Antibody replacements against small ribosomal subunit protein uS17

Target, bacterial uS17: MSSPDREISRSRPVEEQVKTTGNREFVGVVTSDKMSKTIVVQVSTKKLHPLYKKYVARSKKYKAHDEKNDAHIGDTVRIQECRPVSKDKCWRLIEIVARAK

Starting heavy chain (HC) and light chain (LC), each numbered sequentially: VH: QVQLQESGPGLVKPSQTLSLTCTVSGYSITSGANWNWIRQHPGKGLEWIGYISSSGSTNYNPSLKSRVTISRDTSKNQFSLKLSSVTAADTAVYYCARREAPEMYWGQGTLVTVSS VL: DVVMTQSPLSLPVTLGQPASISCRSSQSLVNGNGFAFLEWFQQRPGQSPRLLIYGASNRASGVPDRFSGSGSGTDFTLKISRVEAEDVGVYYCYQTFTSSRTFGQGTKLEIK

Co-folded model of the target and the binder:
């Protein structure tokens, strides 16, 4: 007889995001922008060395997708984990935090 | 020239879903910005709710994550907030905001009252 | 979650005098590349917030030079060299270092 929820049952659904929650984010510096739609981002952290009991700097490089080729070497960027764009690229540029000087 | 305008019901009953839409003009929501929801409780401070990125990725405040969905409608250039199972504690002014670092551009805000 | 603690929470200031607001974070907001993920927002009465300072010390576009930010690690400060009547409002620090963005409690600045 009546629709299940007449006020909104047929409303045009909003276009839904496709990503799951809980994706990790890192911030780092772009060290390479030479490939189309791909940047290399160096993320630096401090880790406690188990033998020396001192914090030491560690860095790791990540390939991230930059759809608009917007980020350049020296930019500070935020990348987010995503479904693989390619075999080696499971990160995506989500924000340019600061441009290189 | 970019404008953000929040819209939706100003009054929501407890246990229902709060639903707000931000209409964006002068800028495509699929461009390189992040699209945020932030709220401000009466007489209290600001609380970040979450964002949807230009690529559709979402990130949510962990304290709200189980109740929050942020989505977008690229054909209308809109993004939306749904907060389920609301209580009086969810009464607040709700802002949408465009984050294009370093800048952050805020809408006018809309008051949502959760009351019987 | 990163806890952001502001002091004072209420700041009455004589017009024309300096003001200083402290923000402390429960963990460092400076990444291994030296960037500080600390921002300051101003909310004037009846208005939406606006960005004043980013990267701990950089003024946003259109912000008068009487506003300055400093600090690193976990301790940050916003200073107003000479408070004007238009500076009345609430000031928030905000961290973007973690995926869970958090605000300080706010500091209400008012003219006494």
């Amino acid at each position: 007889m009546s629709s299940p929820d007449r006020e909104i049952s047929r409303s045009r659904p909003v276009e839904e995001q496709v990503k799951t929650t809980g994706n990790r984010e890192f911030v780092g510096v772009v060290t390479s922008d030479k490939m189309s739609k791909t940047i290399v981002v160096q993320v630096s952290t401090k880790k406690l060395h188990p033998l020396y009991k001192k914090y030491v700097a560690r860095s790791k490089k990540y390939k991230a997708h930059d759809e608009k080729n917007d980020a350049h070497i020296g930019d500070t960027v935020r990348i987010q984990e995503c479904r693989p764009v390619s075999k080696d690229k499971c990160w995506r540029l989500i924000e340019i935090v600061a441009r290189a000087k | 020239q970019v404008q953000l305008q929040e819209s939706g019901p100003g009054l929501v009953k407890p246990s229902q879903t709060l639903s707000l839409t931000c209409t964006v003009s002068g800028y495509s929501i699929t461009s390189g910005a992040n699209w945020n929801w932030i709220r401000q409780h009466p007489g209290k401070g600001l609380e970040w709710i979450g964002y949807i990125s230009s690529s559709g990725s979402t990130n949510y405040n962990p304290s709200l994550k189980s109740r929050v969905t942020i989505s977008r409608d690229t054909s209308k250039n809109q993004f939306s907030l749904k907060l389920s199972s609301v209580t009086a504690a969810d009464t607040a002014v709700y802002y949408c905001a465009r984050r294009e670092a370093p800048e952050m551009y805020w809408g006018q805000g809309t008051l949502v009252t959760v009351s019987s | 979650d990163v806890v952001m603690t502001q002091s004072p929470l209420s700041l009455p200031v004589t017009l024309g005098q300096p003001a200083s607001i402290s923000c402390r974070s429960s963990q460092s907001l400076v990444n291994g590349n030296g960037f500080a993920f600390l921002e300051w927002f101003q909310q004037r009465p009846g208005q939406s917030p606006r960005l004043l300072i980013y990267g701990a010390s950089n003024r946003a576009s259109g912000v008068p030079d009487r506003f300055s930010g400093s600090g690193s690690g976990t301790d940050f400060t916003l200073k107003i060299s000479r408070v004007e009547a238009e500076d009345v409002g609430v000031y928030y620090c905000y961290q973007t270092f973690t995926s869970s963005r958090t605000f300080g409690q706010g500091t209400k600045l008012e003219i006494k």

The structures and effects described here are all model predictions, and none has been checked by experiment.

Problem: HC N34 hydrogen-bonds to the backbone of target I94, HC S55 grazes target R92, and HC G32 and E100 make no lasting contact. What do HC G32I and N34L (CDR-H1), S55Y (CDR-H2) and E100L (CDR-H3) do together?

Solution: Predicted binding is much stronger, and this mutant becomes the parent sequence. In a shifted pose, HC I32 lies against target D70 and L93 through I96, HC L34 against target E95, and HC L100 against target I96. HC Y55 meets target H65 and R92 and hydrogen-bonds to the target's E67 backbone. Covering a largely hydrophobic strand probably helps, though no single replacement can be credited.

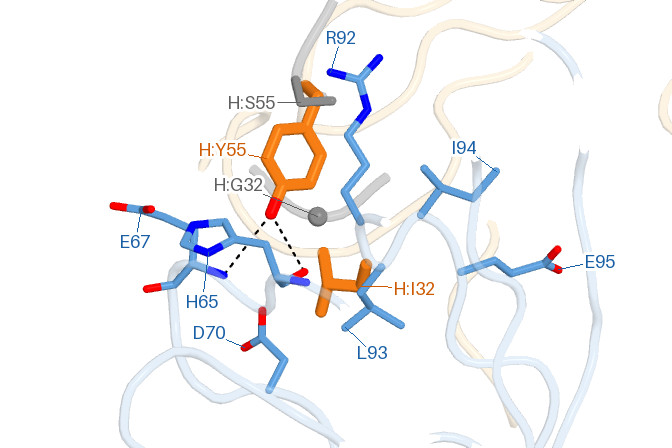
HC G32I and S55Y beside target H65, E67, D70 and R92 through E95, with old side chains gray, new ones orange and target residues blue. Throughout, dashed lines are the polar contacts of just the one model drawn; the text goes by what most predictions agree on, which may be fewer bonds.

Problem: HC R99 brushes target E95 and V97, while LC F35 in CDR-L1 rests on target T76, V97 and A98. How does HC R99K with LC F35Y compare?

Solution: The rank is essentially unchanged, so the parent sequence stays. HC K99 still brushes target E95, and LC Y35 keeps target V97 and A98. Both replacements largely preserve the chemistry, which may explain the tie.

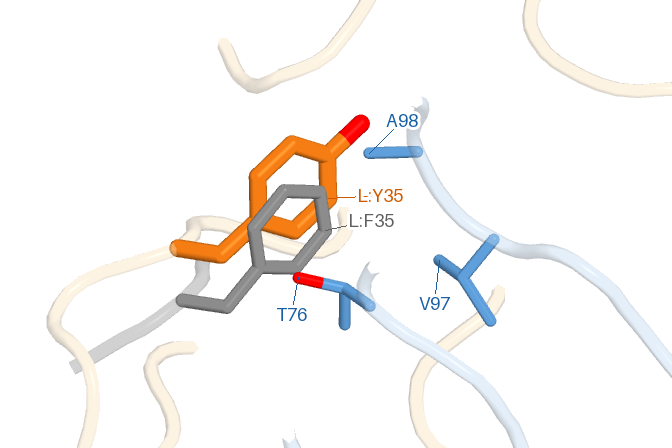
LC F35Y with target T76, V97 and A98.

Problem: HC L34 touches target E95, and HC Y55 engages target H65, E67 and R92. What follows from HC L34H and Y55Q?

Solution: The pair is predicted to impair binding severely and is rejected. The antibody cannot be placed reliably, so its contacts are unknown. Losing nonpolar and aromatic surface is a plausible cause.

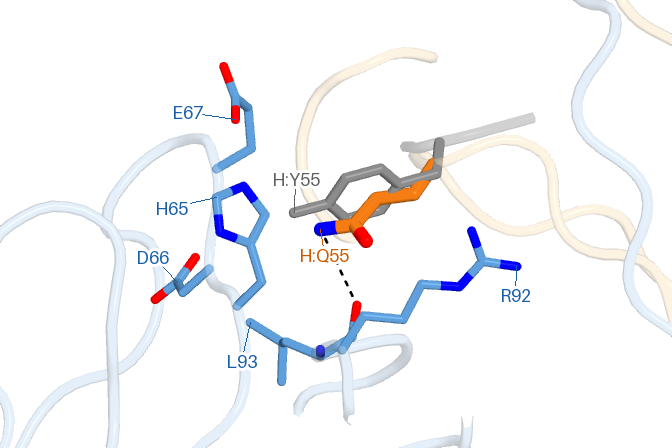
HC Y55Q near target H65, E67, R92 and L93.

Problem: HC N59 in CDR-H2 hydrogen-bonds to target E25, and framework residue LC Y54 touches target A98. HC Y55 still engages target H65, E67 and R92, and HC R99 brushes target E95 and V97. What about HC Y55F, N59R and R99W with LC Y54R?

Solution: This mutant ranks lower and is dropped. HC R59 forms a salt bridge with target E25, HC W99 hydrogen-bonds to target E95, and LC R54 to the target's V97 backbone. HC F55 meets target R92 and I94 but loses target H65 and E67. That loss may contribute, but the contacts do not clearly explain the decline.

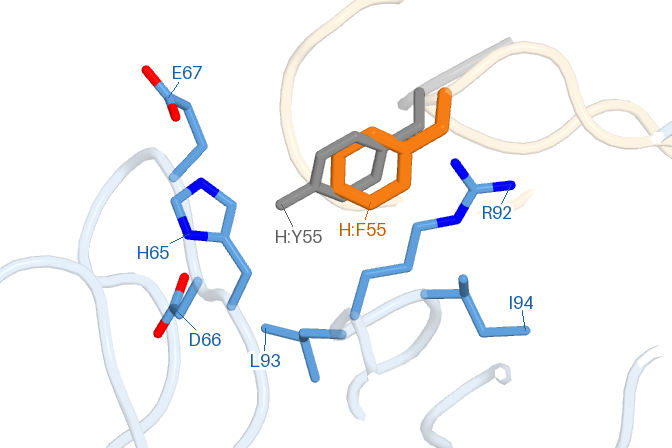
HC Y55F near target H65, E67, R92 and I94.

Problem: Does it matter if HC Y51I removes light CDR-H2 contacts with target E25 and I94, or leaves them, when paired with LC R101H? The old LC R101, in CDR-L3, forms a salt bridge with target E95 near the like-charged target R78.

Solution: Predicted binding hardly changes, and the parent sequence is kept. Neither new residue holds a contact, and LC T96 loses its bond to target R78. Relief from repulsion may offset the lost salt bridge.

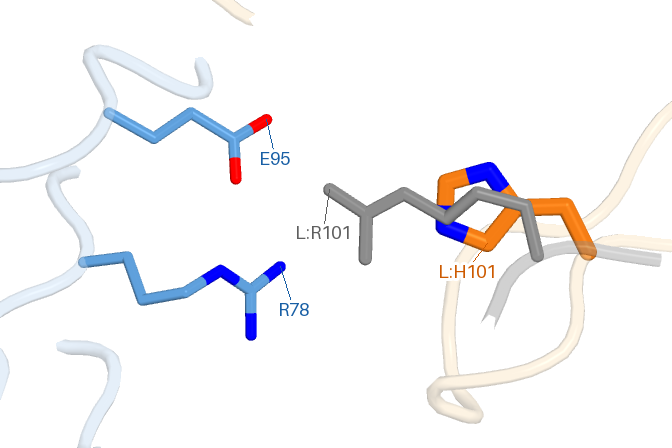
LC R101H with target R78 and E95.

Problem: HC S31 in CDR-H1 hydrogen-bonds to target K68, and LC F37 in CDR-L1 covers target V27 and V97. In CDR-L3, the LC T96 backbone bonds to target R78, and LC R101 pairs with target E95. How does HC S31L fare with LC F37N, T96V and R101E?

Solution: The set is expected to reduce affinity sharply and is discarded. No dependable complex emerges. Possibly asparagine suits the target's valines poorly, or glutamate repels target E95.

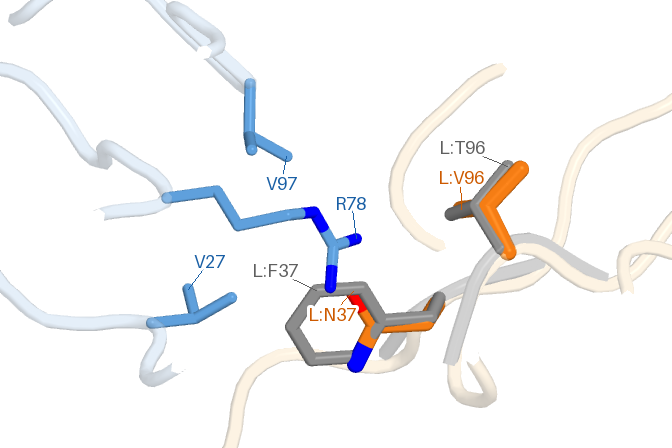
LC F37N and T96V, overlaid on the parent pose, with target V27, R78 and V97.

Problem: HC S31 bonds to target K68, and LC F35 touches target T76, V97 and A98. What is the effect of HC S31R with LC F35Y?

Solution: The pair is expected to enhance affinity, giving a new parent sequence. HC R31 lies along target K68 and forms a salt bridge with target D70, while LC Y35 touches target V97 and A98. HC A101 gains a backbone bond with target I96 and contact with target A98. Since LC F35Y appeared in an earlier tie, the salt bridge is the likelier cause, though it is not tested alone.

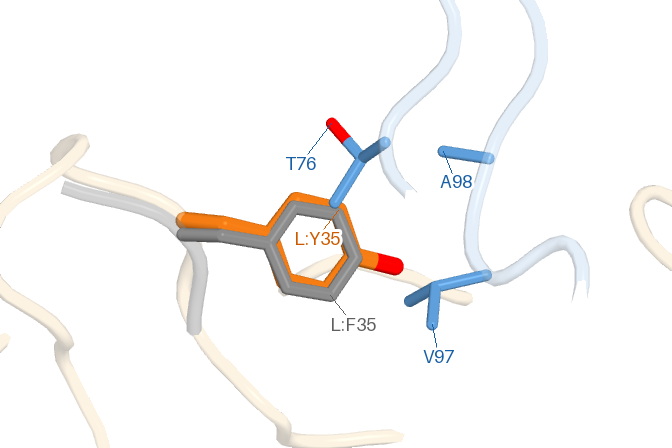
LC F35Y beside target T76, V97 and A98.

Problem: HC L34 rests on target E95, and HC Y55 now mainly on target R92. Where does HC L34Y with Y55S rank?

Solution: It ranks far lower and is set aside. HC Y34 reaches target I94 and E95, and HC S55 hydrogen-bonds to target R92. However, HC L100 and A101 lose their packing against target I96 and A98, suggesting that the changes unseat CDR-H3.

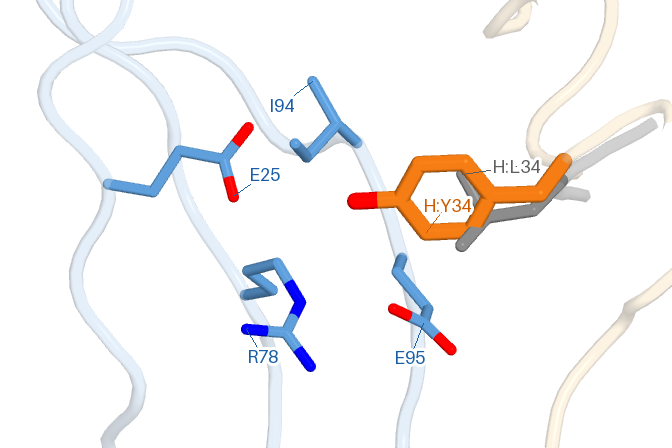
HC L34Y among target E25, R78, I94 and E95.

Problem: With HC Y55 against target R92 and LC R101 paired with target E95, what do HC Y55F and LC R101S do?

Solution: Predicted binding is much weaker, so neither is kept. HC F55 touches target R92 and I94, LC S101 has no stable partner, and the antibody shifts, costing CDR-H3 its packing against target I96 and A98. The salt bridge seemed dispensable earlier, so its loss alone is an unconvincing explanation.

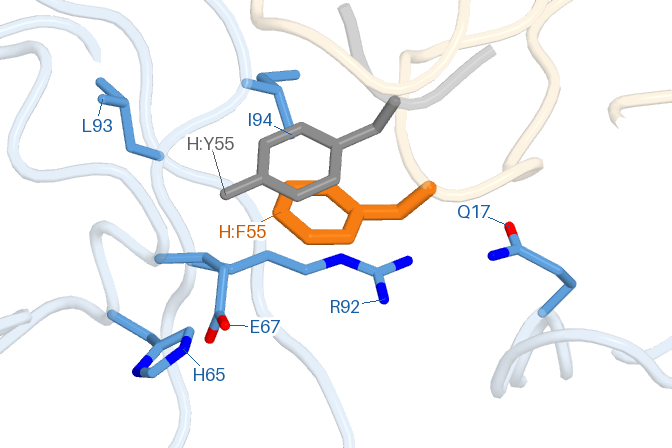
HC Y55F near target H65, E67, R92 and I94.

Problem: HC A33 in CDR-H1 grazes target I94, HC N59 bonds to target E25, LC F37 covers target V27, and LC R101 pairs with target E95. What results from HC A33V and N59L with LC F37V and R101P?

Solution: These are expected to hurt greatly, and the parent sequence stands. HC L59 touches target E25 and LC V37 meets target V97, while the other two lack steady partners. The altered pose breaks the bridge to target D70 and pulls HC I32 and L100 off target I96, probably outweighing new polar bonds elsewhere.

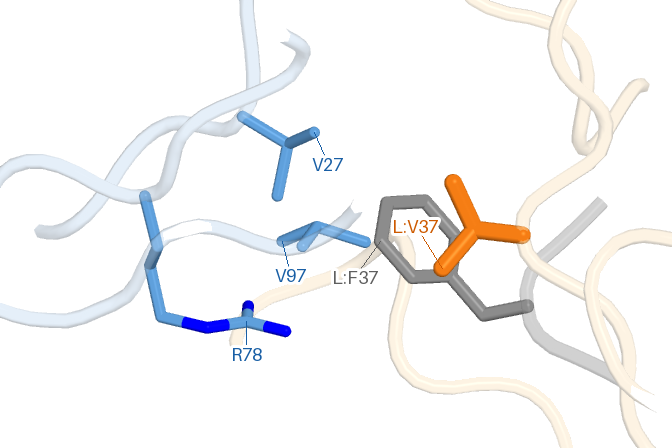
LC F37V with target V27, R78 and V97.

Problem: HC A101 in CDR-H3 makes a backbone bond with target I96 and touches target V97 and A98. LC N33 in CDR-L1 touches target V29 and bonds to both backbone and side chain of target S44. How do HC A101L and LC N33E perform?

Solution: They are predicted to impair binding and are not retained. LC E33 keeps target V29 and the side-chain bond, but HC L101 keeps only target V97. The pose moves and HC I32 and L100 leave target I96, perhaps because leucine is too bulky for a close backbone approach.

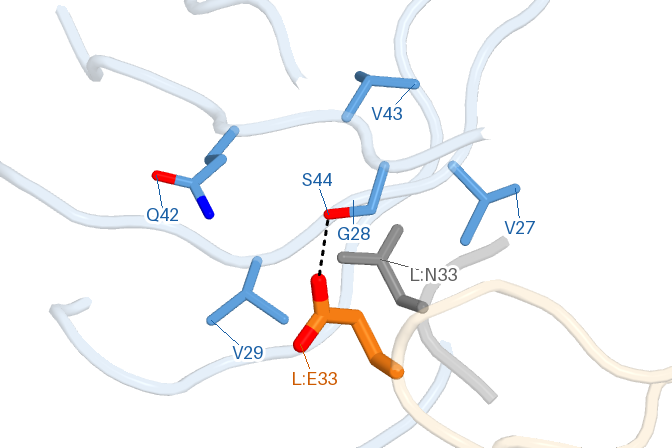
LC N33E near target V27, V29, Q42 and S44.

Problem: HC N59 bonds to target E25, and HC R99 only skims target E95 and V97. What happens with HC N59S and R99G?

Solution: Predicted binding is weaker, leaving the parent sequence in place. Neither new residue holds the target, and CDR-H3 loses its grip on target I96 and A98. Glycine may make the loop too flexible.

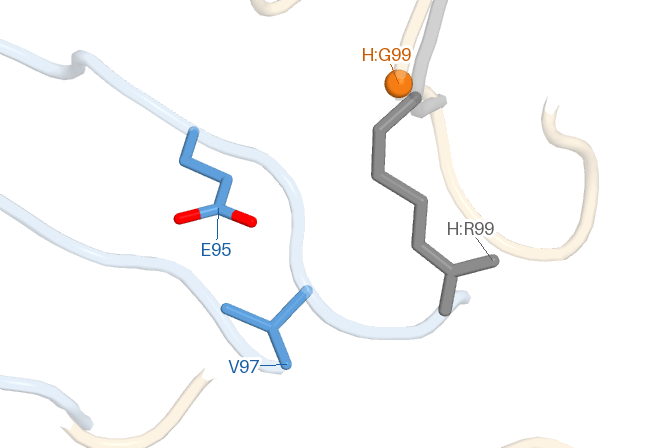
HC R99G with target E95 and V97.

Problem: HC R31 engages target K68 and D70, HC I32 spans target D70 and L93 through I96, HC L34 touches target E95, and HC A101 meets target I96 through A98. What of HC R31S, I32G, L34N and A101G?

Solution: The mutant ranks far lower and is abandoned, with no trustworthy binding pose. Three replacements restore starting residues, probably stripping CDR-H1 of much of its hold.

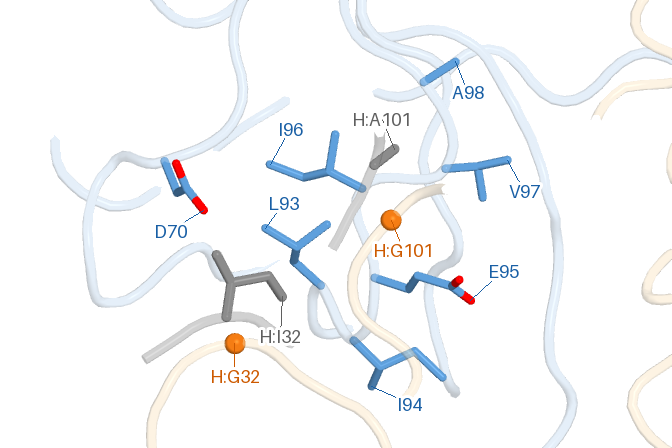
HC I32G and A101G along target D70 and L93 through A98.

Problem: In CDR-H3, HC R99 skims target E95 and V97, and HC P102 has no regular partner. What do HC R99K and P102A bring?

Solution: They are predicted to improve binding, and the mutant becomes the parent sequence. HC K99 holds no contact, and HC A102 just grazes target V97. Elsewhere, LC F37 gains target T76, while LC F97 and S99 bond to target R78 and E25, respectively. The benefit looks indirect, perhaps because removing proline lets the loop settle differently.

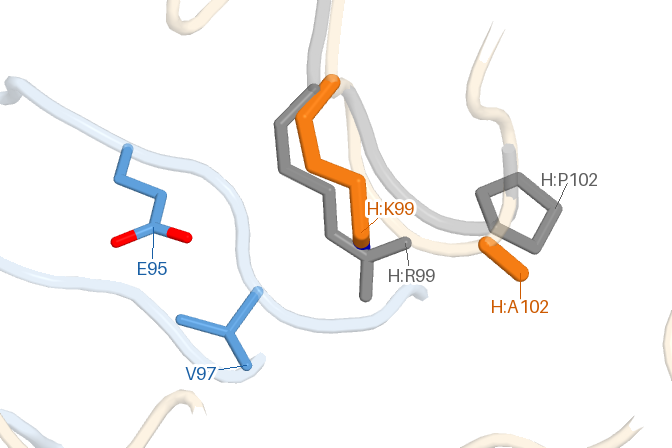
HC R99K and P102A with target E95 and V97.

Problem: HC S53 in CDR-H2 grazes target I94. In CDR-L1, LC G32 and N33 bond to target S44, with LC N33 also touching target V29, and the LC T96 backbone bonds to target R78. How does HC S53I fare with LC G32Q, N33L and T96D?

Solution: This mutant ranks lower and is not adopted. In a shifted pose, HC I53 meets target I94, LC Q32 target T45 and K46, and LC L33 target G28 and S44. Both bonds to target S44 disappear, and LC D96 keeps its backbone bond but sits near the like-charged target E95. Either drawback could contribute.

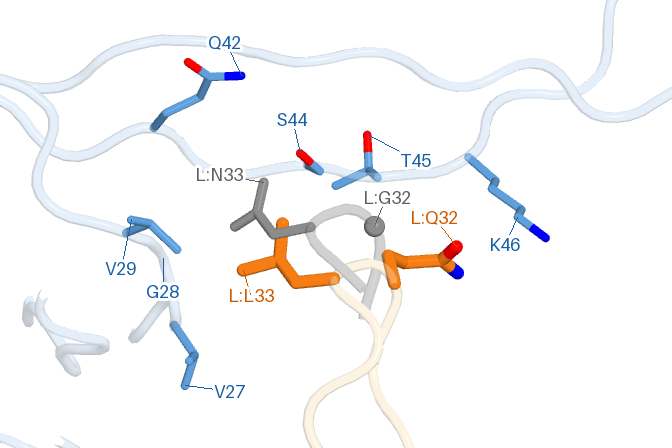
LC N33L and G32Q near target V29, S44, T45 and K46.

The best design ranks far higher than the start and carries HC S31R, G32I, N34L, S55Y, R99K, E100L and P102A, plus LC F35Y.

Its sequence: VH: QVQLQESGPGLVKPSQTLSLTCTVSGYSITRIALWNWIRQHPGKGLEWIGYISSYGSTNYNPSLKSRVTISRDTSKNQFSLKLSSVTAADTAVYYCARKLAAEMYWGQGTLVTVSS VL: DVVMTQSPLSLPVTLGQPASISCRSSQSLVNGNGYAFLEWFQQRPGQSPRLLIYGASNRASGVPDRFSGSGSGTDFTLKISRVEAEDVGVYYCYQTFTSSRTFGQGTKLEIK

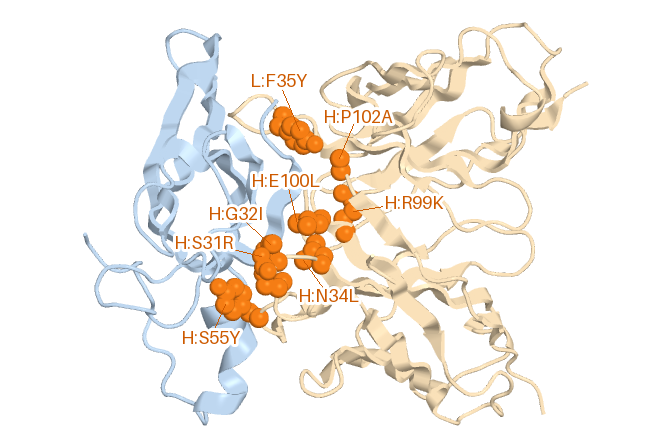
The final complex, with the target pale blue, the binder pale orange and side chains that differ from the start as orange spheres.

The predictions favor covering target L93 through A98 with aliphatic side chains at HC 32, 34 and 100, plus a small alanine at HC 101 whose backbone pairs with target I96. They also favor arginine at HC 31 facing target D70, tyrosine at HC 55 against target R92, and aromatic rings at LC 35 and 37 over target V27, T76, V97 and A98. Alanine at HC 102 accompanies a gain, and LC G32, LC N33 and CDR-L3 supply hydrogen bonds to target S44, R78 and E25.

Because replacements come in groups, these preferences are inferences. The predictions argue against shrinking the hydrophobic anchors, adding bulk at HC 101, putting glycine in CDR-H3 or placing acidic residues near target E95. Most consistently, they disfavor changes that pull HC L100 away from target I96, even when new bonds form elsewhere.